Researcher: The target is a Pseudonocardia protein annotated as polyketide cyclase / dehydrase and lipid transport, possibly just one domain of it. Its sequence is: MPTVRTEIDVDAPPEIVWQLITAPDGRDWDPFFARIAGTLEPGERLDVALCATYGGMRFRPRVDVADAPHELVWTGRFLIPGLVDGRHGFRLTRRAGGGTHLEHREEFRGLLVPLAGRVVRDAGAGFAAFNSALKARAEHPDTAPATA

The starting binder is a nanobody, numbered sequentially along its chain rather than by an antibody scheme: QVQLVESGGGSVQAGGSLRLSCAASGKLYRFVVIGWFRQAPGKEREGVAALYPLFGLTYYADSVKGRFTVSLDNAKNTVYLQMNSLKPEDTALYYCAATNNLDARPFRPGDYDYWGQGTQVTVSA

The predicted pose of the binder on its target:
Amino acid sequence: MPTVRTEIDVDAPPEIVWQLITAPDGRDWDPFFARIAGTLEPGERLDVALCATYGGMRFRPRVDVADAPHELVWTGRFLIPGLVDGRHGFRLTRRAGGGTHLEHREEFRGLLVPLAGRVVRDAGAGFAAFNSALKARAEHPDTAPATA
Amino acid sequence: QVQLVESGGGSVQAGGSLRLSCAASGKLYRFVVIGWFRQAPGKEREGVAALYPLFGLTYYADSVKGRFTVSLDNAKNTVYLQMNSLKPEDTALYYCAATNNLDARPFRPGDYDYWGQGTQVTVSA
Repeated sequence: MPTVRTEIDVDAPPEIVWQLITAPDGRDWDPFFARIAGTLEPGERLDVALCATYGGMRFRPRVDVADAPHELVWTGRFLIPGLVDGRHGFRLTRRAGGGTHLEHREEFRGLLVPLAGRVVRDAGAGFAAFNSALKARAEHPDTAPATA
Repeated sequence: QVQLVESGGGSVQAGGSLRLSCAASGKLYRFVVIGWFRQAPGKEREGVAALYPLFGLTYYADSVKGRFTVSLDNAKNTVYLQMNSLKPEDTALYYCAATNNLDARPFRPGDYDYWGQGTQVTVSA
């Protein structure tokens, strides 16, 4: 069962990192997500769109966990339940000294997952780009890079 | 800004065949779903066939199953609709459409972002 798992340390408190990850606007810094909007409560659906560089996909995942500022998890599906499901997670842990350790992951499940190798690989590159841009934005608010 | 251009329409006798083509300015395999729709005079636009490029899944309206085949040629960046055993009721303006909406229903026109201008298919009795 493929899992994409990336990590990064950010020299900013989890509350700041959380606000950047979950902001409904002002997302020009983000090279991966063009939009994340909606009510962050378990059971609610969000409106999520990827940047054109990563295919521009739009979907409405269901929130599984919204424990600010520590964890956000959602599940999206492709076509019908069980074909390809993606469980997307952000976990923020406070570091000694007040910074944040971010774990950014996706778990893929379903009957068609063996055919999804390109999707898994593209997600890994996208998460790495996201994590680096988030770090830059959180640590240097006035100089964060623009969305690619 | 994706442009879709259909071609291959024309007039044919019942029982004949036509192949429609849809060329795109952007890579077709990056769309979630590509669909063929048709609209006869006085009728609503209806879904005919759909293709999900990532997994090669295809769907067909009951009225065309076994007669129509949708396919994608990545090298030519073109999606085709092969129409065999044509009937007068297949007469319509045929449209190619595409979307990046993961929640799109394959035969719901309102769920598609990009549309071609259409190509006419006329089937004589």

Which site are we discussing?

Modeller: A surface made mostly of loops, with a helical stretch and a little strand. Every structure and outcome here is a prediction, and real binding may differ.

Researcher: What does the swap L57F in the binder's CDR2 do?

Modeller: Predicted binding is weaker than for the starting design, which is our reference until something beats it. Neither version can be placed reliably on the target, so contacts cannot explain why the larger ring fares worse.

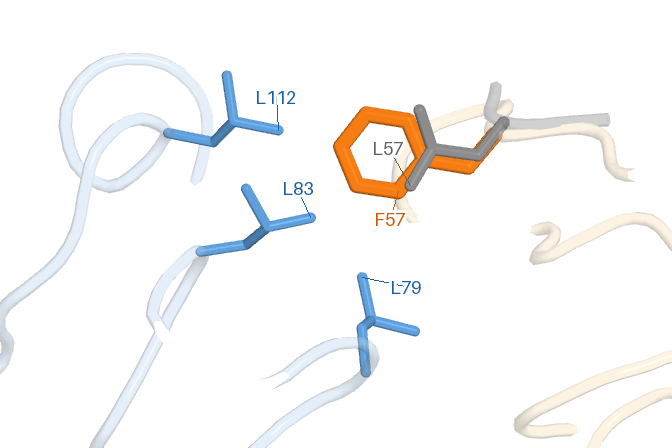
L57F near target Leu79, Leu83 and Leu112, with the old side chain gray, the new one orange and target residues blue. Here and below, any dashes link polar atoms that lie close in one sampled model; the text counts only contacts that most of the models share.

Researcher: What about R30H, F55E and N100H, one in each CDR?

Modeller: Together they score below the reference. The binder's position remains uncertain, so neither contacts nor any single swap can be blamed.

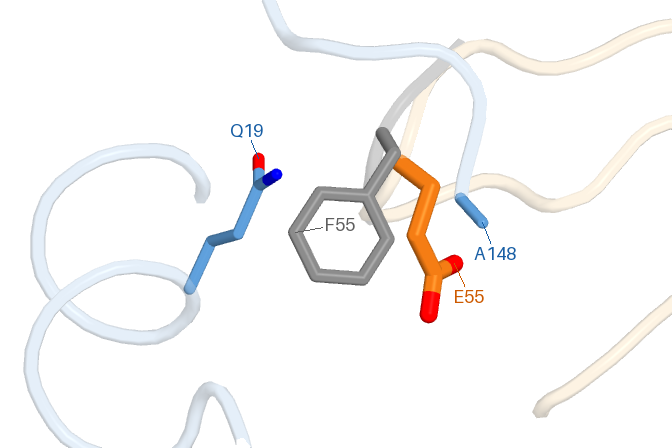
F55E with target Gln19 and Ala148, the old binder laid onto the new pose.

Researcher: And D103E in CDR3?

Modeller: Predicted binding is stronger, and this becomes the reference. The binder now has a well-defined position. Its Glu103 forms a salt bridge with target Arg45, lies against Phe59 and Arg77, and hydrogen bonds to the backbone of Arg60. Glutamate has aspartate's charge and is one carbon longer, so the extra reach probably matters in this arginine-rich patch.

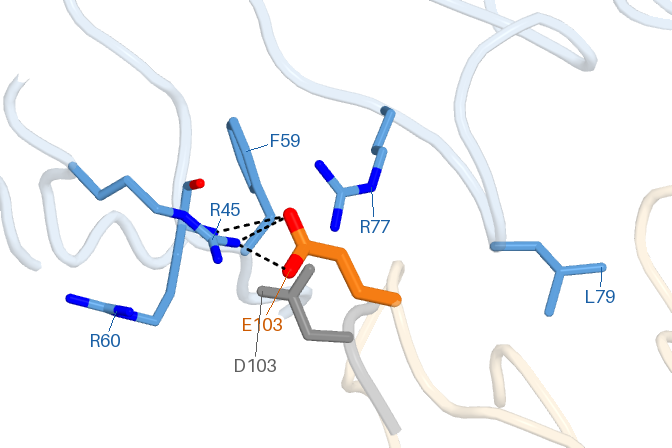
D103E with target Arg45, Phe59, Arg60, Arg77 and Leu79.

Researcher: How do E103L and D113W fare together?

Modeller: They score far below the reference, and the pose becomes unreliable. Both swaps remove a CDR3 acid: binder Glu103 pairs with target Arg45, and binder Asp113 with target Arg58. Hydrophobic side chains cannot replace those salt bridges, a plausible cause, though the two losses cannot be separated.

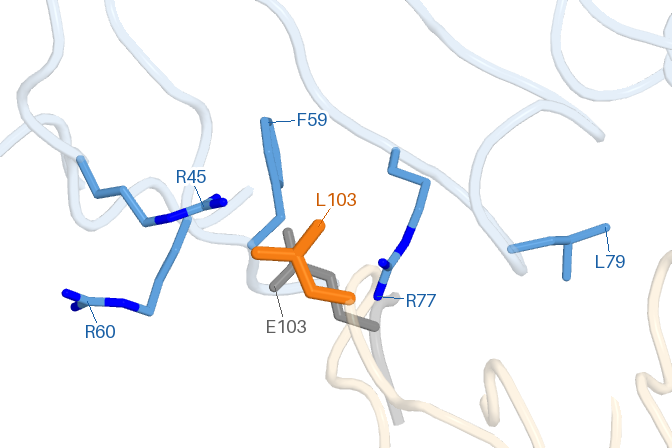
E103L with target Arg45, Phe59, Arg60, Arg77 and Leu79.

Researcher: What happens with F31R in CDR1?

Modeller: Predicted binding is much weaker. Binder Phe31 has no consistent contact with the target, yet with arginine there the complex has no dependable arrangement. The contacts leave this unexplained.

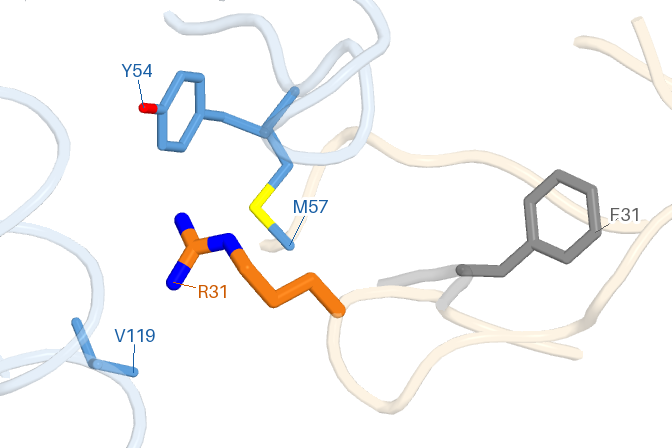
F31R with target Tyr54, Met57 and Val119, the variant laid onto the earlier design's pose.

Researcher: Take R30N with R105L.

Modeller: The pair scores above the reference, and both are kept. Binder Arg30 only grazes target Met57, and Asn30 grazes Gly55 and Arg118 as well. Binder position 105 brushes target Leu79 and Ile80 before and after. Such faint contacts explain little, but shedding positive charge may help against a site with so many arginines.

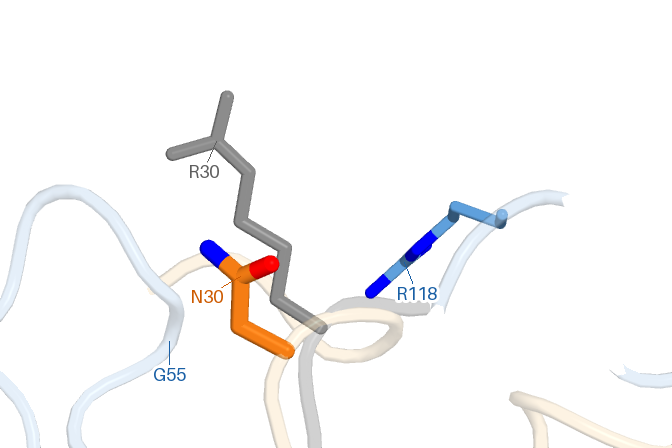
R30N with target Gly55 and Arg118.

Researcher: What does N101D do in CDR3?

Modeller: It makes predicted binding stronger and is carried forward. Binder Asn101 rests against target Arg58. Asp101, almost the same shape, keeps that contact and adds salt bridges to Arg58 and Arg60. Binder Glu103 also gains a salt bridge to Arg60. An acid seems a natural fit beside these arginines.

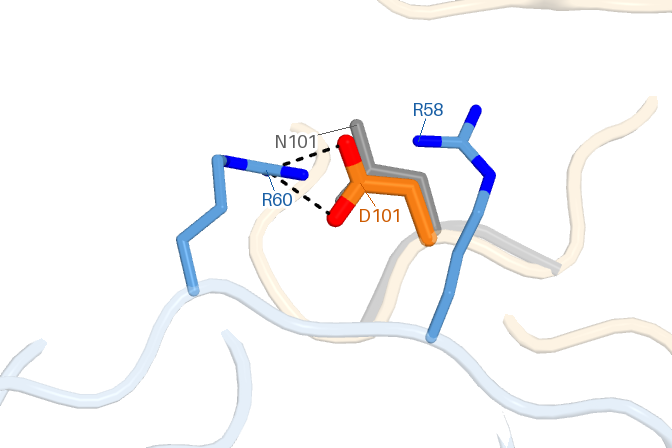
N101D with target Arg58 and Arg60.

Researcher: Suppose F31R, V32W and Y59G are made together.

Modeller: That design scores far above the reference and replaces it. Where binder Phe31 had no lasting contact, Arg31 lies along target Tyr54 and Met57 and forms a salt bridge with Asp122, despite the like charge of nearby Arg118. Binder Val32 only skimmed target Met57 and Phe78, whereas Trp32 hydrogen bonds to the backbone of Gly55. Binder Gly59 gives up the tyrosine's contact with target Leu79.

Elsewhere, binder Asn30 and Pro53 gain backbone hydrogen bonds to target Arg118, and binder Leu54 settles against it, while binder Phe55 leaves target Leu112. No one swap can take the credit. Since F31R alone did badly in an earlier design, its value appears to depend on its surroundings.

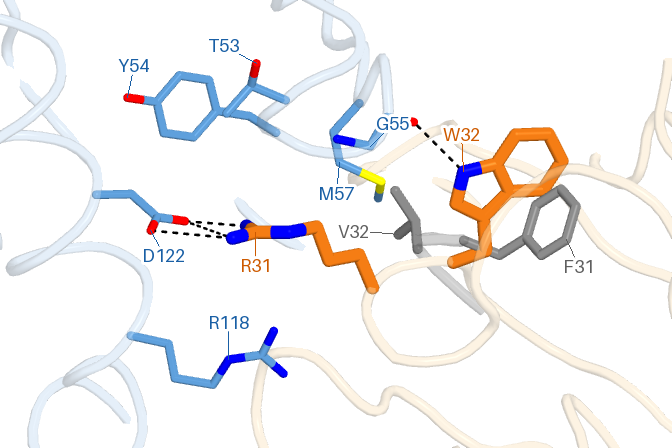
F31R and V32W with target Tyr54, Gly55, Met57, Arg118 and Asp122, the old binder laid onto the new pose.

Researcher: And R31Y in that design?

Modeller: Predicted binding is far weaker. Binder Tyr31 just reaches target Met57, losing the Tyr54 contact and the Asp122 salt bridge. The hydrogen bonds from binder Asn30 to target Arg118 and from binder Trp32 to target Gly55 go too, as does binder Tyr52's contact with target Phe78. New packing by Asn30 and Trp32 does not compensate. Arginine's length and charge seem to hold CDR1 in place here.

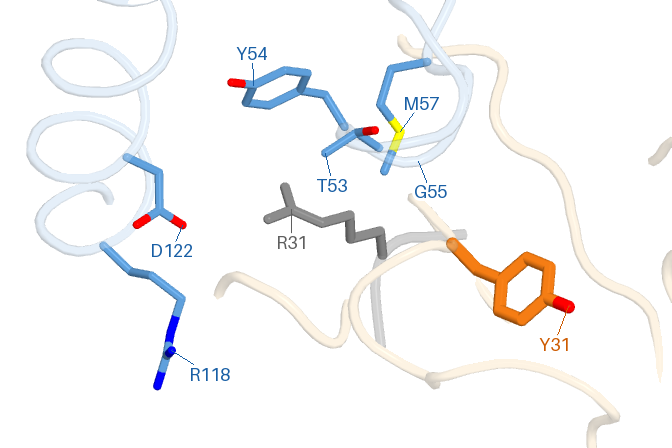
R31Y with target Tyr54, Gly55, Met57, Arg118 and Asp122.

Researcher: How about R31N, L54S and L57G?

Modeller: This round ends far below the reference. Binder Asn31 hydrogen bonds to the backbone of target Tyr54 and still meets Met57, but the Asp122 salt bridge is gone. Binder Leu54 lies against target Arg118 and Val119, which serine hardly reaches. Binder Leu57 covers target Phe78 and Leu115, and glycine has no side chain to do so. Lost charge pairing and lost hydrophobic surface could both contribute.

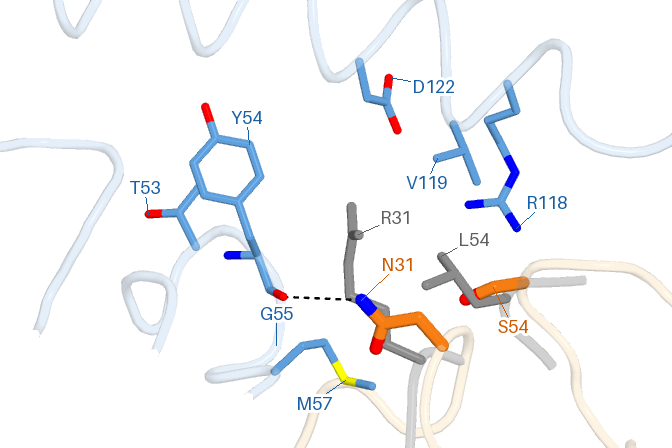
R31N and L54S with target Tyr54, Met57, Arg118, Val119 and Asp122.

Researcher: What does E103K give?

Modeller: Much weaker predicted binding, with no trustworthy pose. In the reference, binder Glu103 forms salt bridges with target Arg45, Arg60 and Arg77. Lysine would put a positive charge among them, probably turning attraction into repulsion.

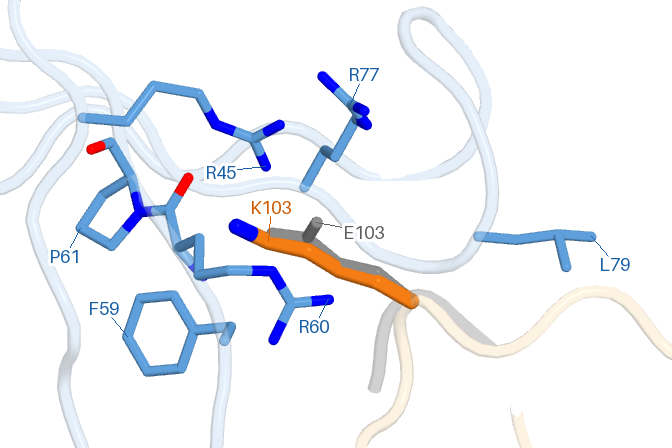
E103K with target Arg45, Phe59, Arg60 and Arg77, the variant laid onto the earlier design's pose.

Researcher: Now Y52I, L102I and A104R.

Modeller: They score far below the reference. Binder Ile52 keeps the tyrosine's contact with target Leu79 but loses Phe78. Binder Ile102, like leucine, sits against target Met57 and Phe59 and pairs its backbone with Arg58 and Leu79, and it adds Phe78. Binder Ala104 only brushes target Leu79, while Arg104 comes close to the like-charged Arg60. The backbone hydrogen bonds from binder Asn30 and Pro53 to target Arg118 also vanish. Repulsion and the missing ring are plausible causes, but neither is isolated.

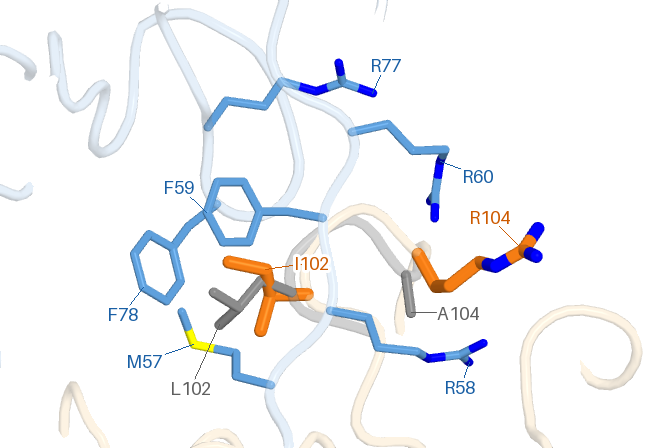
L102I and A104R with target Met57, Arg58, Phe59, Arg60, Arg77 and Phe78.

Researcher: What comes of F55I with E103H?

Modeller: Predicted binding is far weaker, and the binder's placement becomes uncertain. Binder Phe55 fills a hydrophobic patch of target Phe78, Val84, Leu115, Ala116 and Val119, which the smaller isoleucine may cover poorly. Histidine at binder position 103 lacks the negative charge for the target's arginines. Either change might be enough.

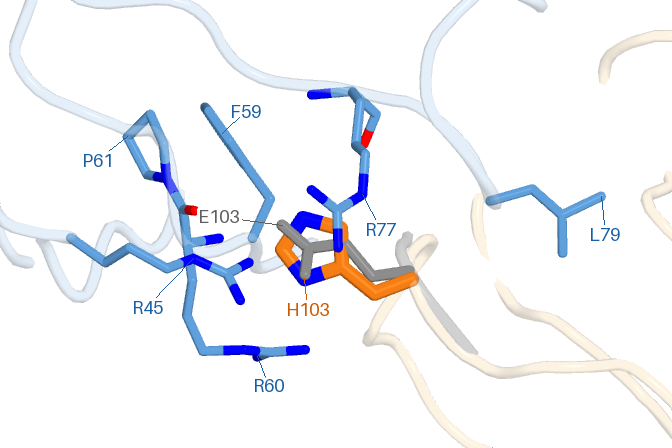
E103H with target Arg45, Phe59, Arg60 and Arg77, the variant laid onto the earlier design's pose.

Researcher: And W32Q by itself?

Modeller: It scores below the reference. Binder Gln32 stays faintly in touch with target Gly55 but loses tryptophan's hydrogen bond to that backbone. Binder Tyr52 also comes off target Leu79, and binder Asn100 off Met57, although binder Asn30 gains packing on target Arg118. Glutamine can donate hydrogen bonds too, so the rigid, bulky ring may be what positions this one and braces the neighbouring loops.

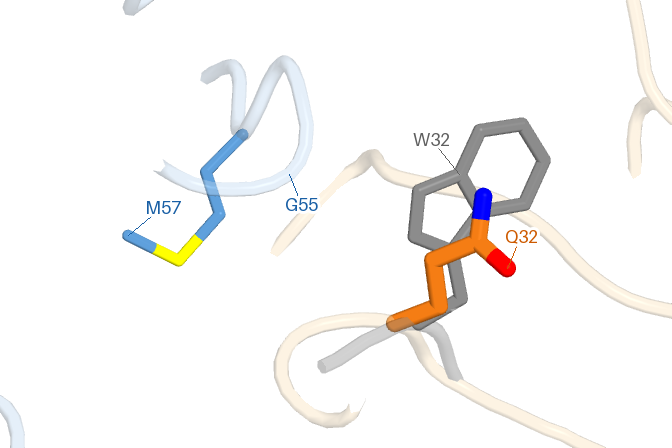
W32Q with target Gly55 and Met57.

Researcher: How does the design respond to N30L, N100D and L105A?

Modeller: With far weaker predicted binding and no settled pose. In the reference, binder Asn30 bonds through its backbone to target Arg118, and binder Leu105 leans on target Leu79. Binder Asn100 lies along target Gly56, Met57 and Arg58, hydrogen bonding to the Gly56 backbone and to Arg58. Aspartate lacks asparagine's side-chain hydrogen bond donor, which may matter even beside an arginine, and alanine offers Leu79 less surface. The effects cannot be told apart.

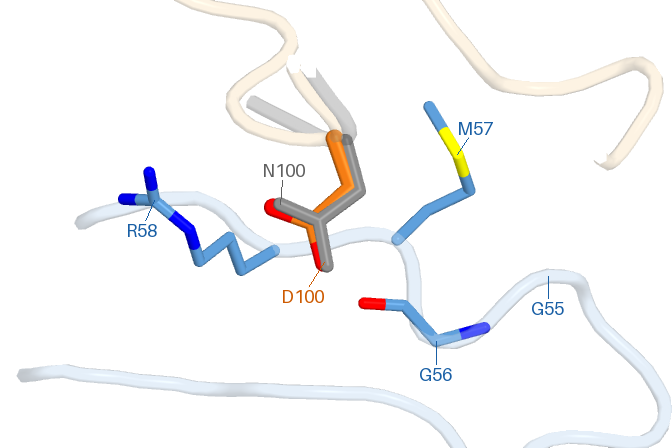
N100D with target Gly55, Gly56, Met57 and Arg58, the variant laid onto the earlier design's pose.

Researcher: What about L54W, F55L and N100F?

Modeller: The result is far below the reference, and the complex cannot be modelled with confidence. Tryptophan may crowd binder Leu54's place against target Arg118 and Val119. Leucine shrinks binder Phe55's cover of the hydrophobic patch, and phenylalanine cannot make binder Asn100's side-chain hydrogen bonds. These remain guesses, as all three change at once.

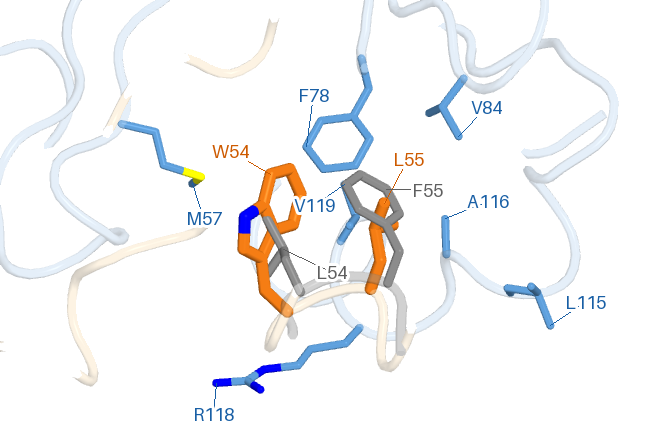
F55L and L54W with target Phe78, Val84, Leu115, Ala116, Arg118 and Val119.

Researcher: Does D101Q change anything?

Modeller: Predicted binding is about the same, and the reference keeps Asp101. Binder Gln101 still rests against target Arg58 but has no salt bridge to it or to Arg60. Binder Glu103 loses its bridges to target Arg60 and Arg77, and binder Leu102 its backbone bond to target Leu79. The contacts do not explain why this costs so little. Although aspartate beat asparagine earlier, a charge at 101 appears dispensable in this design.

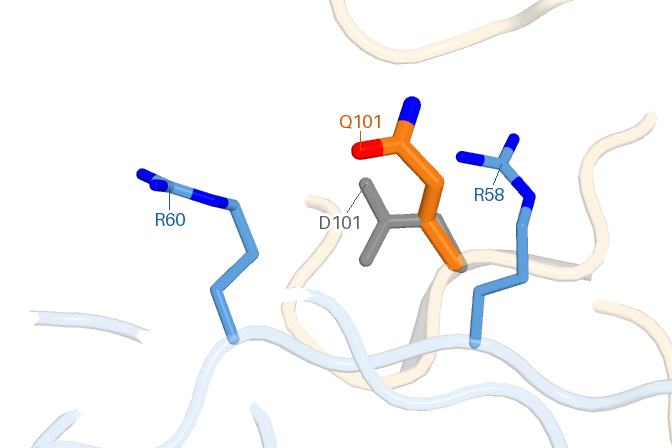
D101Q with target Arg58 and Arg60.

Researcher: And A104I?

Modeller: It scores below the reference. Binder position 104 only grazes target Leu79 with either side chain. Binder Leu102 gains contact with target Phe78, but binder Leu57 loses it, and binder Leu105 comes off target Leu79. The branched side chain perhaps displaces its neighbours while adding little itself.

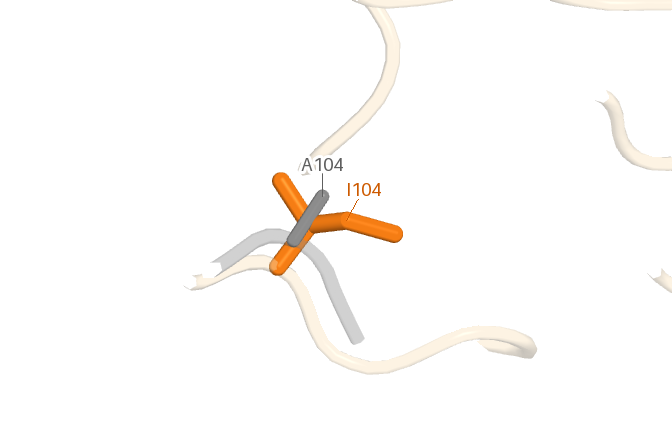
A104I, with no target residue close enough to be drawn.

Researcher: Which design comes out best overall?

Modeller: The one from round eight, carrying R30N, F31R, V32W, Y59G, N101D, D103E and R105L. It scores far above the start, and its interface is confidently predicted: QVQLVESGGGSVQAGGSLRLSCAASGKLYNRWVIGWFRQAPGKEREGVAALYPLFGLTGYADSVKGRFTVSLDNAKNTVYLQMNSLKPEDTALYYCAATNDLEALPFRPGDYDYWGQGTQVTVSA

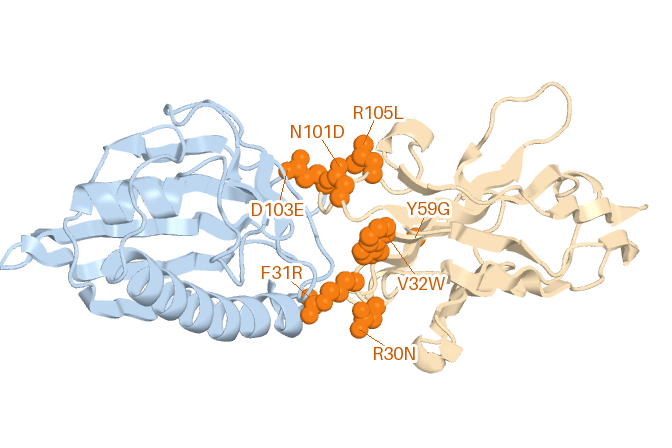
The whole final complex, target pale blue and binder pale orange, with side chains that differ from the start as orange spheres.

Researcher: So what does this target want from a binder?

Modeller: In CDR3, the predictions favor glutamate at 103, long enough to reach target Arg45, Arg60 and Arg77. Binder Asn100 and Leu102 pair their backbones with target Arg58, which binder Asp113 also engages, and binder Leu105 covers target Leu79. Position 101 accepts aspartate or glutamine, and 104 does best as the small alanine.

In CDR1, they favor Arg31, reaching target Asp122, together with Trp32 against the target's Gly55 backbone. In CDR2, they favor keeping Tyr52, Leu54, Phe55 and Leu57 over the hydrophobic surface around target Phe78, Leu79, Leu115 and Val119, though that evidence comes mostly from combined swaps.

They argue against positive charge near the target arginines facing CDR3, losing the acid at 103, adding bulk at 104, trimming the CDR2 hydrophobic side chains, and replacing Arg31 or Trp32 once both are in place.